# Substitutions in a nanobody designed against a DUF4219 domain-containing protein

Target, a DUF4219 domain-containing protein from Pentapetalae: MATGNTQTTIPKLFKDNYDHWCIQMRALLGAQDAMDMVEDGYEESTSKQTEATMTDTRRKIIQSDRKKDCKAKSILYQGPDEATFEIIAPLKTSKEVWETLHKTYRGVDKVEGIRL

Starting nanobody, numbered sequentially along its chain: EVQLVESGGGLVQTGDSLRLSCAASGSAVSRYSLAWFRQAPGKQRELVARVFLSGRTSYADFAKVRFTISRDTAKQTVYLQMSSLRPEDTAVYYCAVLPPDDIYWGQGTQVTVSS

Structure prediction before any mutation:
Amino acid sequence: MATGNTQTTIPKLFKDNYDHWCIQMRALLGAQDAMDMVEDGYEESTSKQTEATMTDTRRKIIQSDRKKDCKAKSILYQGPDEATFEIIAPLKTSKEVWETLHKTYRGVDKVEGIRL
Amino acid sequence: EVQLVESGGGLVQTGDSLRLSCAASGSAVSRYSLAWFRQAPGKQRELVARVFLSGRTSYADFAKVRFTISRDTAKQTVYLQMSSLRPEDTAVYYCAVLPPDDIYWGQGTQVTVSS
């Protein structure tokens, strides 16, 4: 079995490849059934107090959401360098990570349409 | 305030198809994901399928092949298309909206699949 041939390579994120990186990452996350977590998020608990009163049924849903979100985060963490990772590591959700990477690499102070 | 009204349940034969509908209104419906759950006799309610505001869907493993959830935003309706029904699909099916920390339930609609 040629396991090396089927191994997925996580694209590395640089300042000049953000758009290309997003296309590749969307495909990877979609193949893992994780892109919905990244784009839409999930209904996370609002406080520890309300979480303690959750029914078992609701708890199973949020636990499943959190597991899928952790999967998405683990993939997203592999693109950035250490400096960028320090910025995203304290964020709770993959959606926050995704949006923060967008803000970091596509800030409005960059050139917008430099050549017509 | 949330209102969830299911319809379309009934008695069907093994192998049949059935489409459930849920009229879903209220502020939580416009803000959070919607879902179908089911509860067979003597079992806990279990998630069948979920649709997010974006239109993206997810499914329990038993439902991935045979069931399709969809949403019609203009009609404020969520559907569950069920095909190749089996006796083990016999359950009360509930429409739900999933705000943080809670679930709002409809009254449920009975689906019975005979051998």
């Amino acid at each position: 079995m040629a396991t090396g041939n089927t191994q997925t390579t996580i694209p590395k994120l640089f300042k000049d490849n953000y758009d290309h990186w997003c296309i590749q990452m969307r495909a990877l996350l979609g193949a893992q059934d994780a892109m919905d977590m990244v784009e839409d998020g999930y209904e996370e608990s609002t406080s520890k107090q309300t979480e303690a009163t959750m029914t078992d049924t609701r708890r199973k849903i949020i636990q499943s959401d959190r597991k899928k979100d952790c999967k998405a985060k683990s993939i997203l963490y592999q693109g950035p360098d250490e400096a960028t990772f320090e910025i995203i590591a304290p964020l709770k959700t993959s959606k926050e990570v995704w949006e923060t990477l967008h803000k970091t690499y596509r800030g409005v102070d960059k050139v917008e349409g430099i050549r017509l | 305030e949330v209102q969830l009204v299911e319809s379309g349940g009934g008695l069907v034969q093994t192998g049949d198809s059935l489409r459930l509908s849920c009229a879903a209104s209220g502020s939580a419906v416009s803000r959070y994901s919607l879902a179908w759950f089911r509860q067979a006799p003597g079992k806990q309610r279990e998630l069948v399928a979920r649709v997010f505001l974006s239109g993206r869907t997810s499914y329990a493993d038993f439902a991935k092949v045979r069931f399709t959830i969809s949403r019609d935003t203009a009609k404020q309706t969520v559907y569950l298309q069920m095909s190749s029904l089996r006796p083990e699909d016999t359950a009360v099916y509930y429409c739900a909206v999933l705000p943080p920390d809670d679930i709002y339930w409809g009254q449920g609609t009975q689906v019975t699949v005979s051998s």

All structures and binding effects described here were computed, and none was measured.

## Design 1

S54G/R56G/D102L/I103S, in CDR2 and CDR3, ranked worse than the starting nanobody, which remained the template for further substitutions. The glycines gave up S54's hydrogen bond to target D40 and R56's salt bridge to target E39. In CDR3, L102 lost a backbone hydrogen bond to target R58, and S103 lost I103's packing against target T57 and R58. New backbone bonds elsewhere apparently did not compensate.

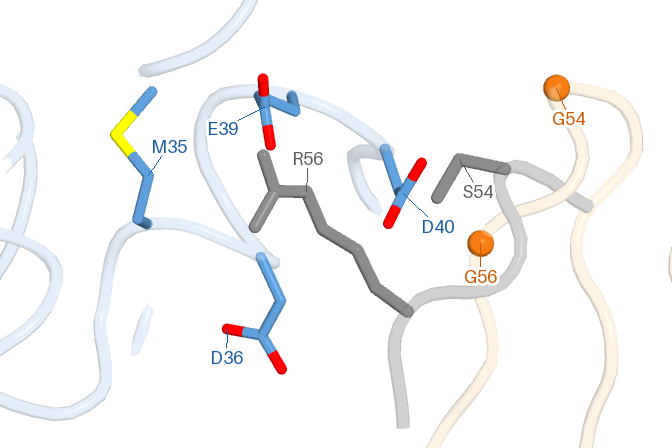
R56G and S54G near target M35, D36, E39 and D40, with old side chains gray, new ones orange and target residues blue. Dashes in these pictures mark polar contacts in a single prediction; the text counts only contacts that most of the models share.

## Design 2

L53P/D102Y, in CDR2 and CDR3, was predicted to be helpful and became the template. P53 only grazed target E43, where leucine had made no lasting contact, and Y102 kept aspartate's backbone hydrogen bond to target R58. These contacts did not explain the gain.

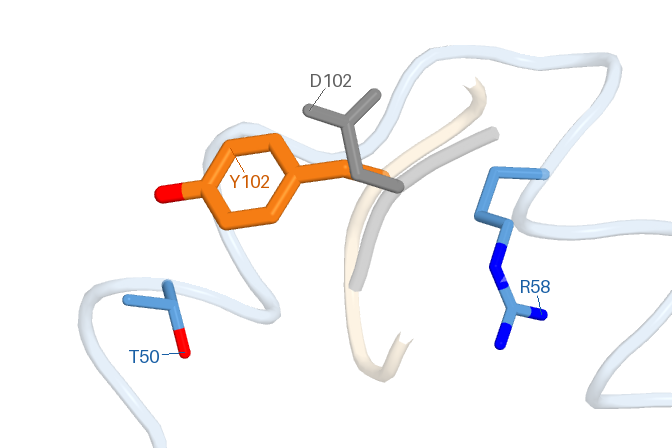
D102Y with target T50 and R58.

## Design 3

With F52K/P99G/D101L/Y102D, predicted affinity fell. In CDR3, D101 had hydrogen-bonded to target S45, T46 and T50, whereas leucine, lacking polar side-chain atoms, merely rested against T50. That loss may have outweighed new bonds from K52 to the target's G41 backbone and from D102 to target T55.

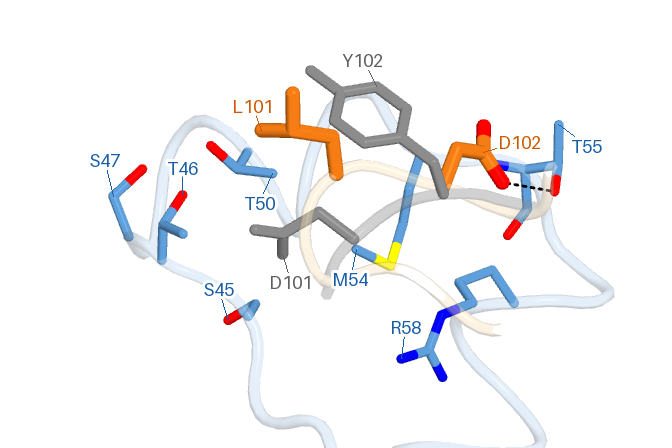
D101L and Y102D near target S45, T46, T50, M54, T55 and R58.

## Design 4

F52M/P100S/D101N/Y102W ranked far worse. The nanobody could not be placed reliably on the target, so its new contacts were unknown. The substitutions altered a CDR3 stretch where P100 had lain against target E43 and T46, and D101 had bonded to nearby hydroxyls.

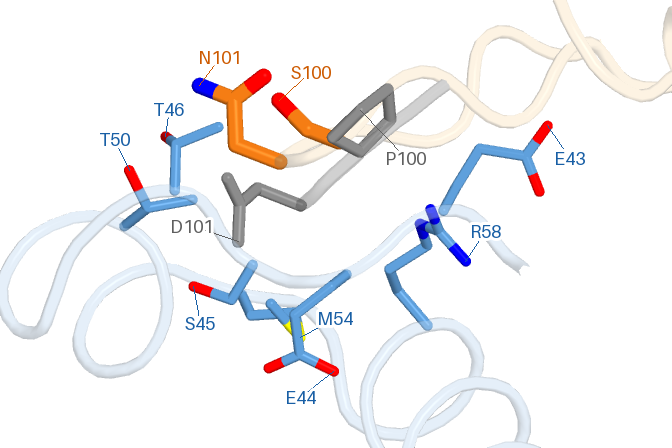
D101N and P100S near target E43, S45, T46, T50 and M54.

## Design 5

The CDR3 pair L98S/P99Y was far inferior by the score. Small, polar serine gave up L98's hydrophobic contact with target I61, and Y99 lost proline's backbone hydrogen bond to target R58. P100 took up a bond to R58 while D101 lost hold of target S45 and M54, suggesting that the loop had shifted.

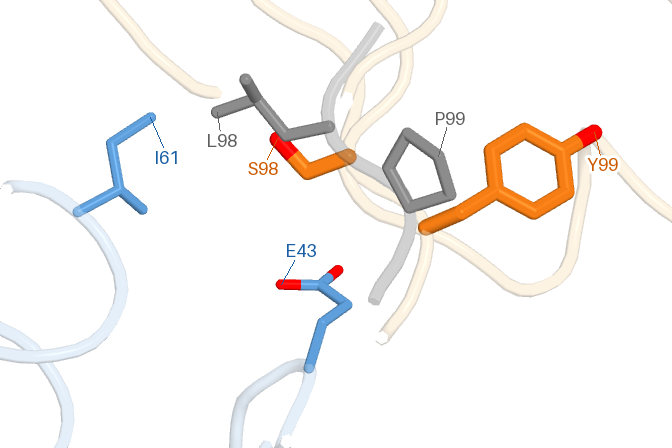
P99Y and L98S with target E43 and I61.

## Design 6

P99R/Y102W, also in CDR3, was predicted to be very harmful. R99 kept the backbone hydrogen bond to target R58, but W102 lost its own. The contacts of P100 and D101 rearranged as in design 5, hinting that a long or bulky residue at 99 displaced the loop.

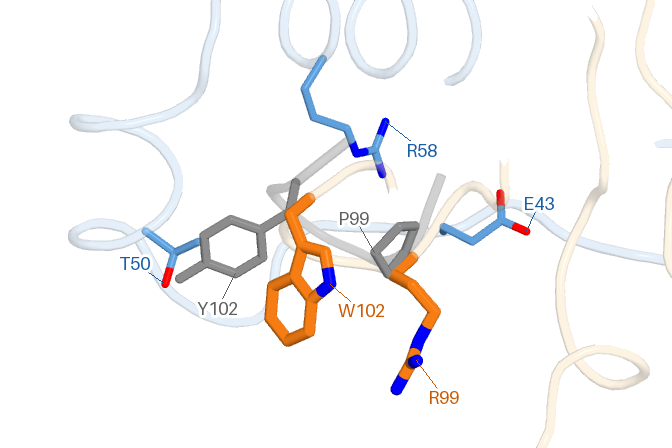
P99R and Y102W with target E43, T50 and R58.

## Design 7

Predicted affinity rose with V29A/R31K/F52G/P99V, spread over all three CDRs, and this became the template. Positions 29 and 31 made no lasting target contact before or after, and V99 preserved the backbone bond to target R58.

P53 now lay against target D40, and framework K64 formed a salt bridge with target D33, although S33 and R50 lost their bonds to target E43. Removing the phenyl ring at 52 may have let CDR2 settle differently, but that substitution was not tested alone.

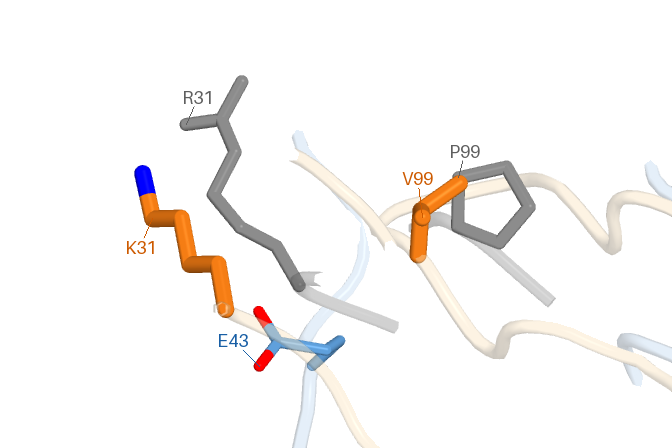
P99V and R31K with target E43.

## Design 8

P53V/R56S/P100R/Y102N ranked worse. In CDR2, V53 gained a backbone bond to target D40, but S56 traded arginine's salt bridge with target E39 for a hydrogen bond and no longer reached target M35. In CDR3, R100 bonded to target R58 through its backbone while positions 99 and 102 stopped doing so.

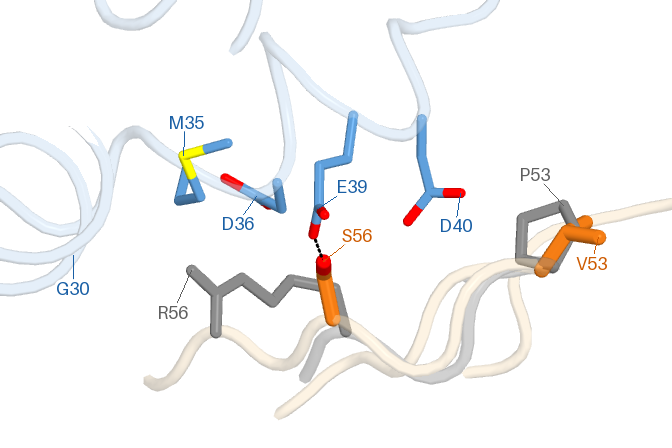
R56S and P53V near target M35, D36, E39 and D40.

## Design 9

V99G/D101L brought a steep fall in predicted affinity and left the binding mode uncertain. Leucine could not supply D101's side-chain hydrogen bonds to target T46 and T50, and glycine may have loosened the CDR3 backbone that had bonded to target R58.

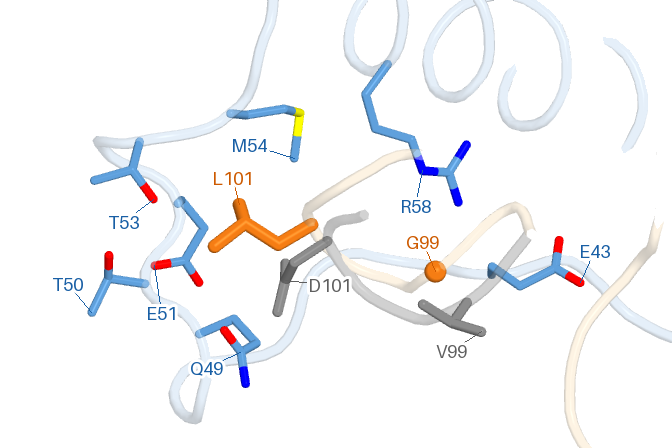
D101L and V99G near target E43, T50, M54 and R58.

## Design 10

At the same positions, V99R/D101Y was far inferior by the score, again without a dependable model of the complex. Both new residues were much larger, and tyrosine probably fitted poorly where the short aspartate had nestled among target T46, T50 and M54.

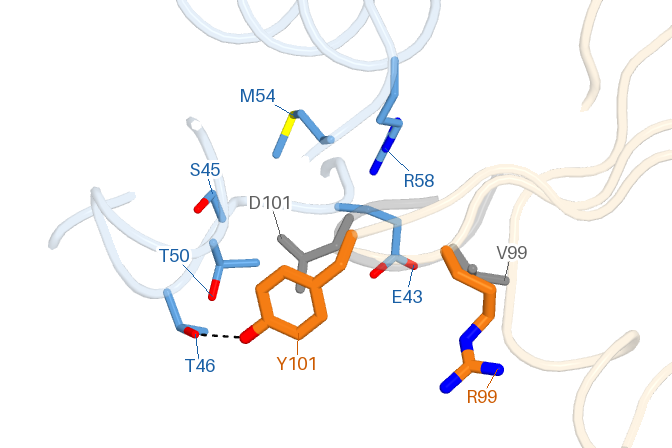
D101Y and V99R near target E43, T46, T50, M54 and R58.

## Design 11

The CDR3 pair D101L/I103L ranked far worse and yielded no trustworthy placement. I103 had lain against target T57 and R58, and leucine kept its size and hydrophobicity. Losing D101's hydrogen bonds was therefore the likelier cause.

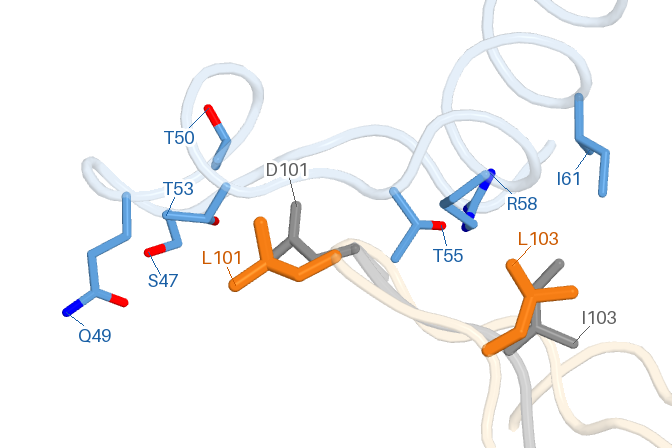
D101L and I103L near target T50, T55, R58 and I61.

## Design 12

R50H/G52N, in CDR2, was predicted to be severely harmful, and the docking was unresolved. R50 had formed a salt bridge with target D65, which the shorter, mostly neutral histidine would struggle to keep. Asparagine also added bulk near target D40.

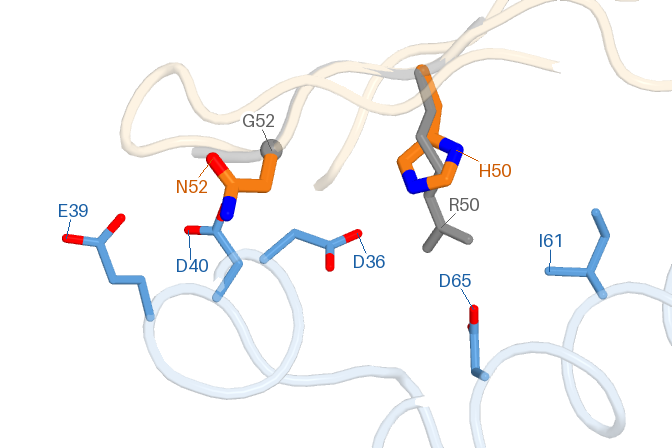
R50H and G52N laid onto the template's pose, near target D36, D40, I61 and D65.

## Design 13

Predicted affinity fell sharply with Y32T/L98R, and no credible binding mode emerged. Threonine removed the CDR1 ring that had rested on target E43. Arginine put a charge in CDR3 near the hydrophobic target I61, plausibly a poor match.

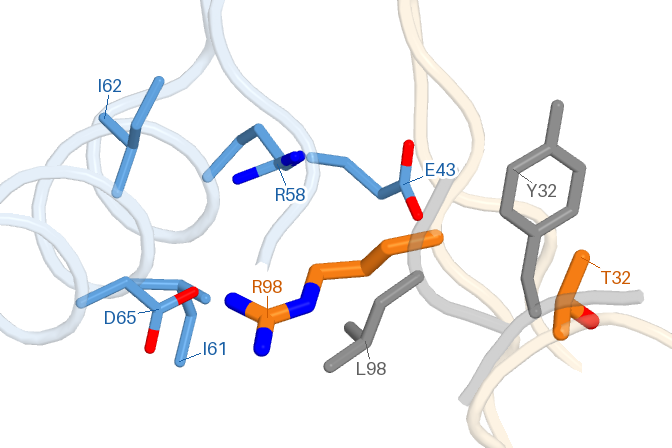
L98R and Y32T laid onto the template's pose, near target E43, R58 and I61.

## Design 14

Y32K/G52L/P53I/S58A, in CDR1 and CDR2, ranked far worse, with too uncertain a structure to read new contacts. Y32 and P53 had leaned on target E43 and D40, while G52 and S58 had been marginal. Losing the tyrosine ring or crowding CDR2 could each have contributed.

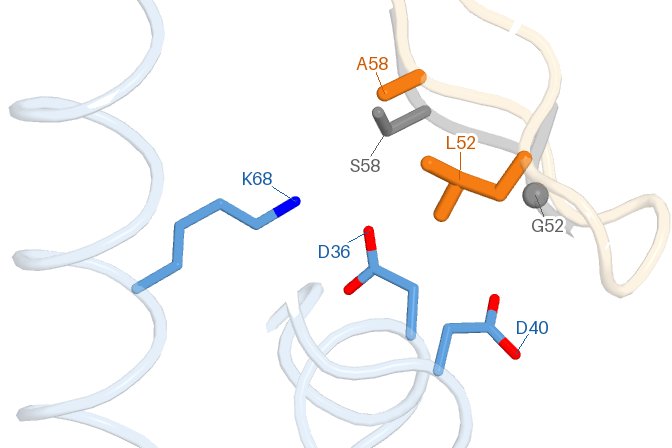
G52L and S58A with target D36, D40 and K68.

## Design 15

The CDR2 pair G52D/S54F was far inferior by the score and could not be positioned with confidence. Aspartate would bring a like charge near target D40, and phenylalanine removed the hydroxyl with which S54 had bonded to that same residue.

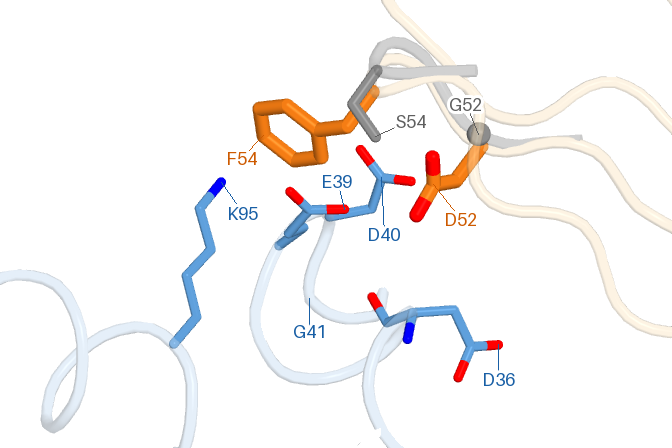
S54F and G52D laid onto the template's pose, near target D36, E39, D40 and G41.

## Design 16

S54I/D101N was predicted to be very harmful. I54 kept the backbone bond to target D40 but replaced serine's side-chain bond with nonpolar contact. N101 still bonded to target T46 and T50 and reached S45, yet lost the bond to the T46 backbone, which a charged carboxylate may accept better. Framework L47 and K64 also lost contact with target I61 and D33.

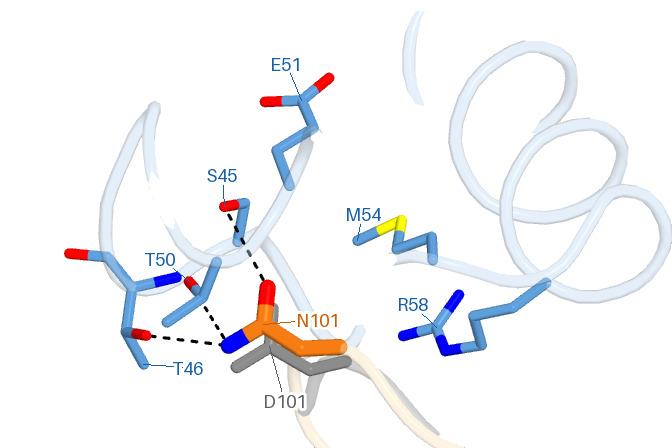
D101N near target S45, T46, T50 and M54.

## Design 17

R56I/L98I, in CDR2 and CDR3, was superior by the score and became the template. I56 gave up arginine's salt bridge but lay against target M35, D36 and E39, and I98 settled onto target I61, which leucine had only brushed. Close nonpolar packing against these helical residues seemed to outweigh the lost charge pair, though the credit could not be divided.

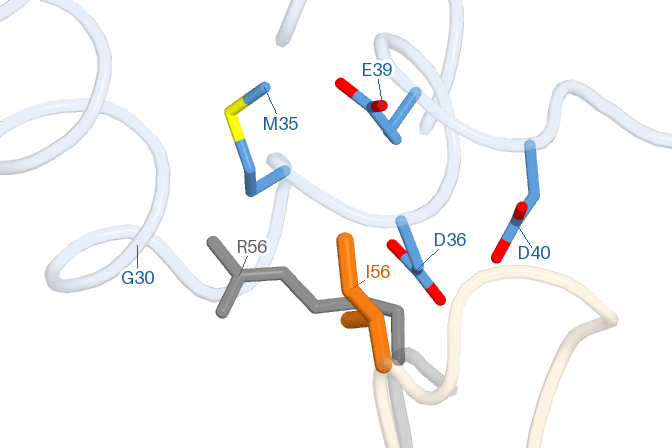
R56I near target M35, D36, E39 and D40.

## Design 18

With Y32N/D101L, predicted affinity dropped steeply. N32 hardly reached target E43, which tyrosine had covered. L101 kept contact with target T50 but none of aspartate's hydrogen bonds, and Y102 lost its backbone bond to target R58. S33 and R50 regained their bonds to target E43, apparently to little benefit.

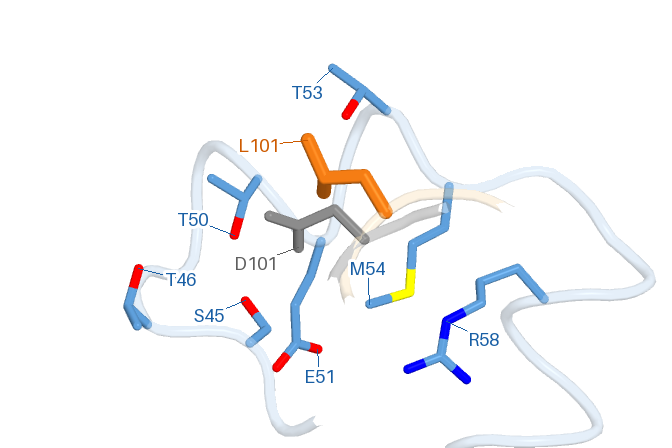
D101L near target S45, T46, T50, M54 and R58.

## Design 19

Y32F/G52K/Y102E/I103V ranked far worse. F32 kept the ring contact with target E43, and K52 bonded to the target's G41 backbone, but P53 lost its packing and S54 its backbone bond at target D40. In CDR3, E102 lost the backbone bond to target R58, and the smaller V103 no longer reached target T57.

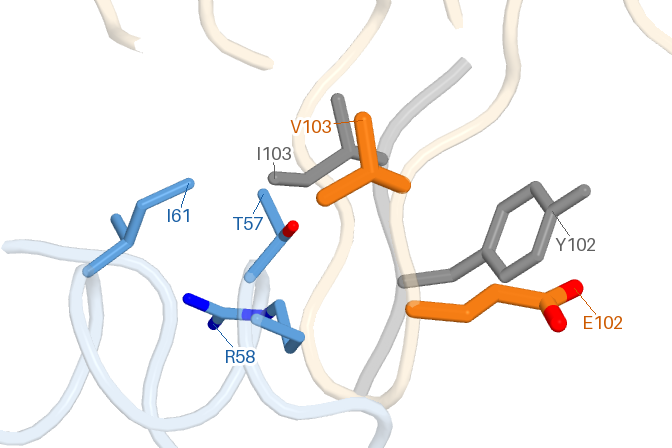
I103V and Y102E with target T57, R58 and I61.

## What the predictions favored

Design 17 was the best overall and ranked far better than the start, with a confidently modelled interface. It carried V29A/R31K/F52G/L53P/R56I/L98I/P99V/D102Y.

Final nanobody: EVQLVESGGGLVQTGDSLRLSCAASGSAASKYSLAWFRQAPGKQRELVARVGPSGITSYADFAKVRFTISRDTAKQTVYLQMSSLRPEDTAVYYCAVIVPDYIYWGQGTQVTVSS

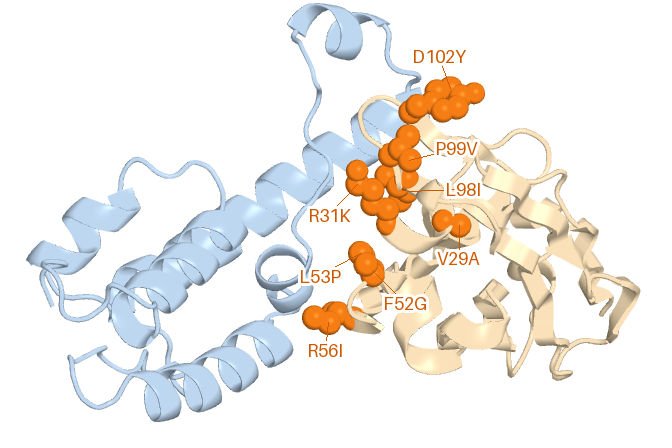
The final complex, with the target pale blue, the nanobody pale orange and side chains that differ from the start as orange spheres.

In CDR3, the predictions favored aspartate at 101, hydrogen-bonded to target T46 and T50. Every design that replaced it ranked worse, even with asparagine, although each carried other substitutions too. They also favored V99 and Y102, whose backbones bonded to target R58, and hydrophobic side chains against target T57 and I61: I98 and I103, supported by framework F37, L47 and W105.

In CDR2, they favored glycine at 52, proline at 53 and a small hydrogen-bond donor at 54 beside target D40, with isoleucine at 56 against target M35, D36 and E39. Elsewhere, the preferred design had the Y32 ring on target E43 and positive charges at 50 and 64, paired with target D65 and D33.

The predictions argued against replacing D101 or S54, putting side chains back at 52, placing glycine or a large residue at 99, and making 98 polar or charged. Because substitutions always came in groups, these preferences remained inferences.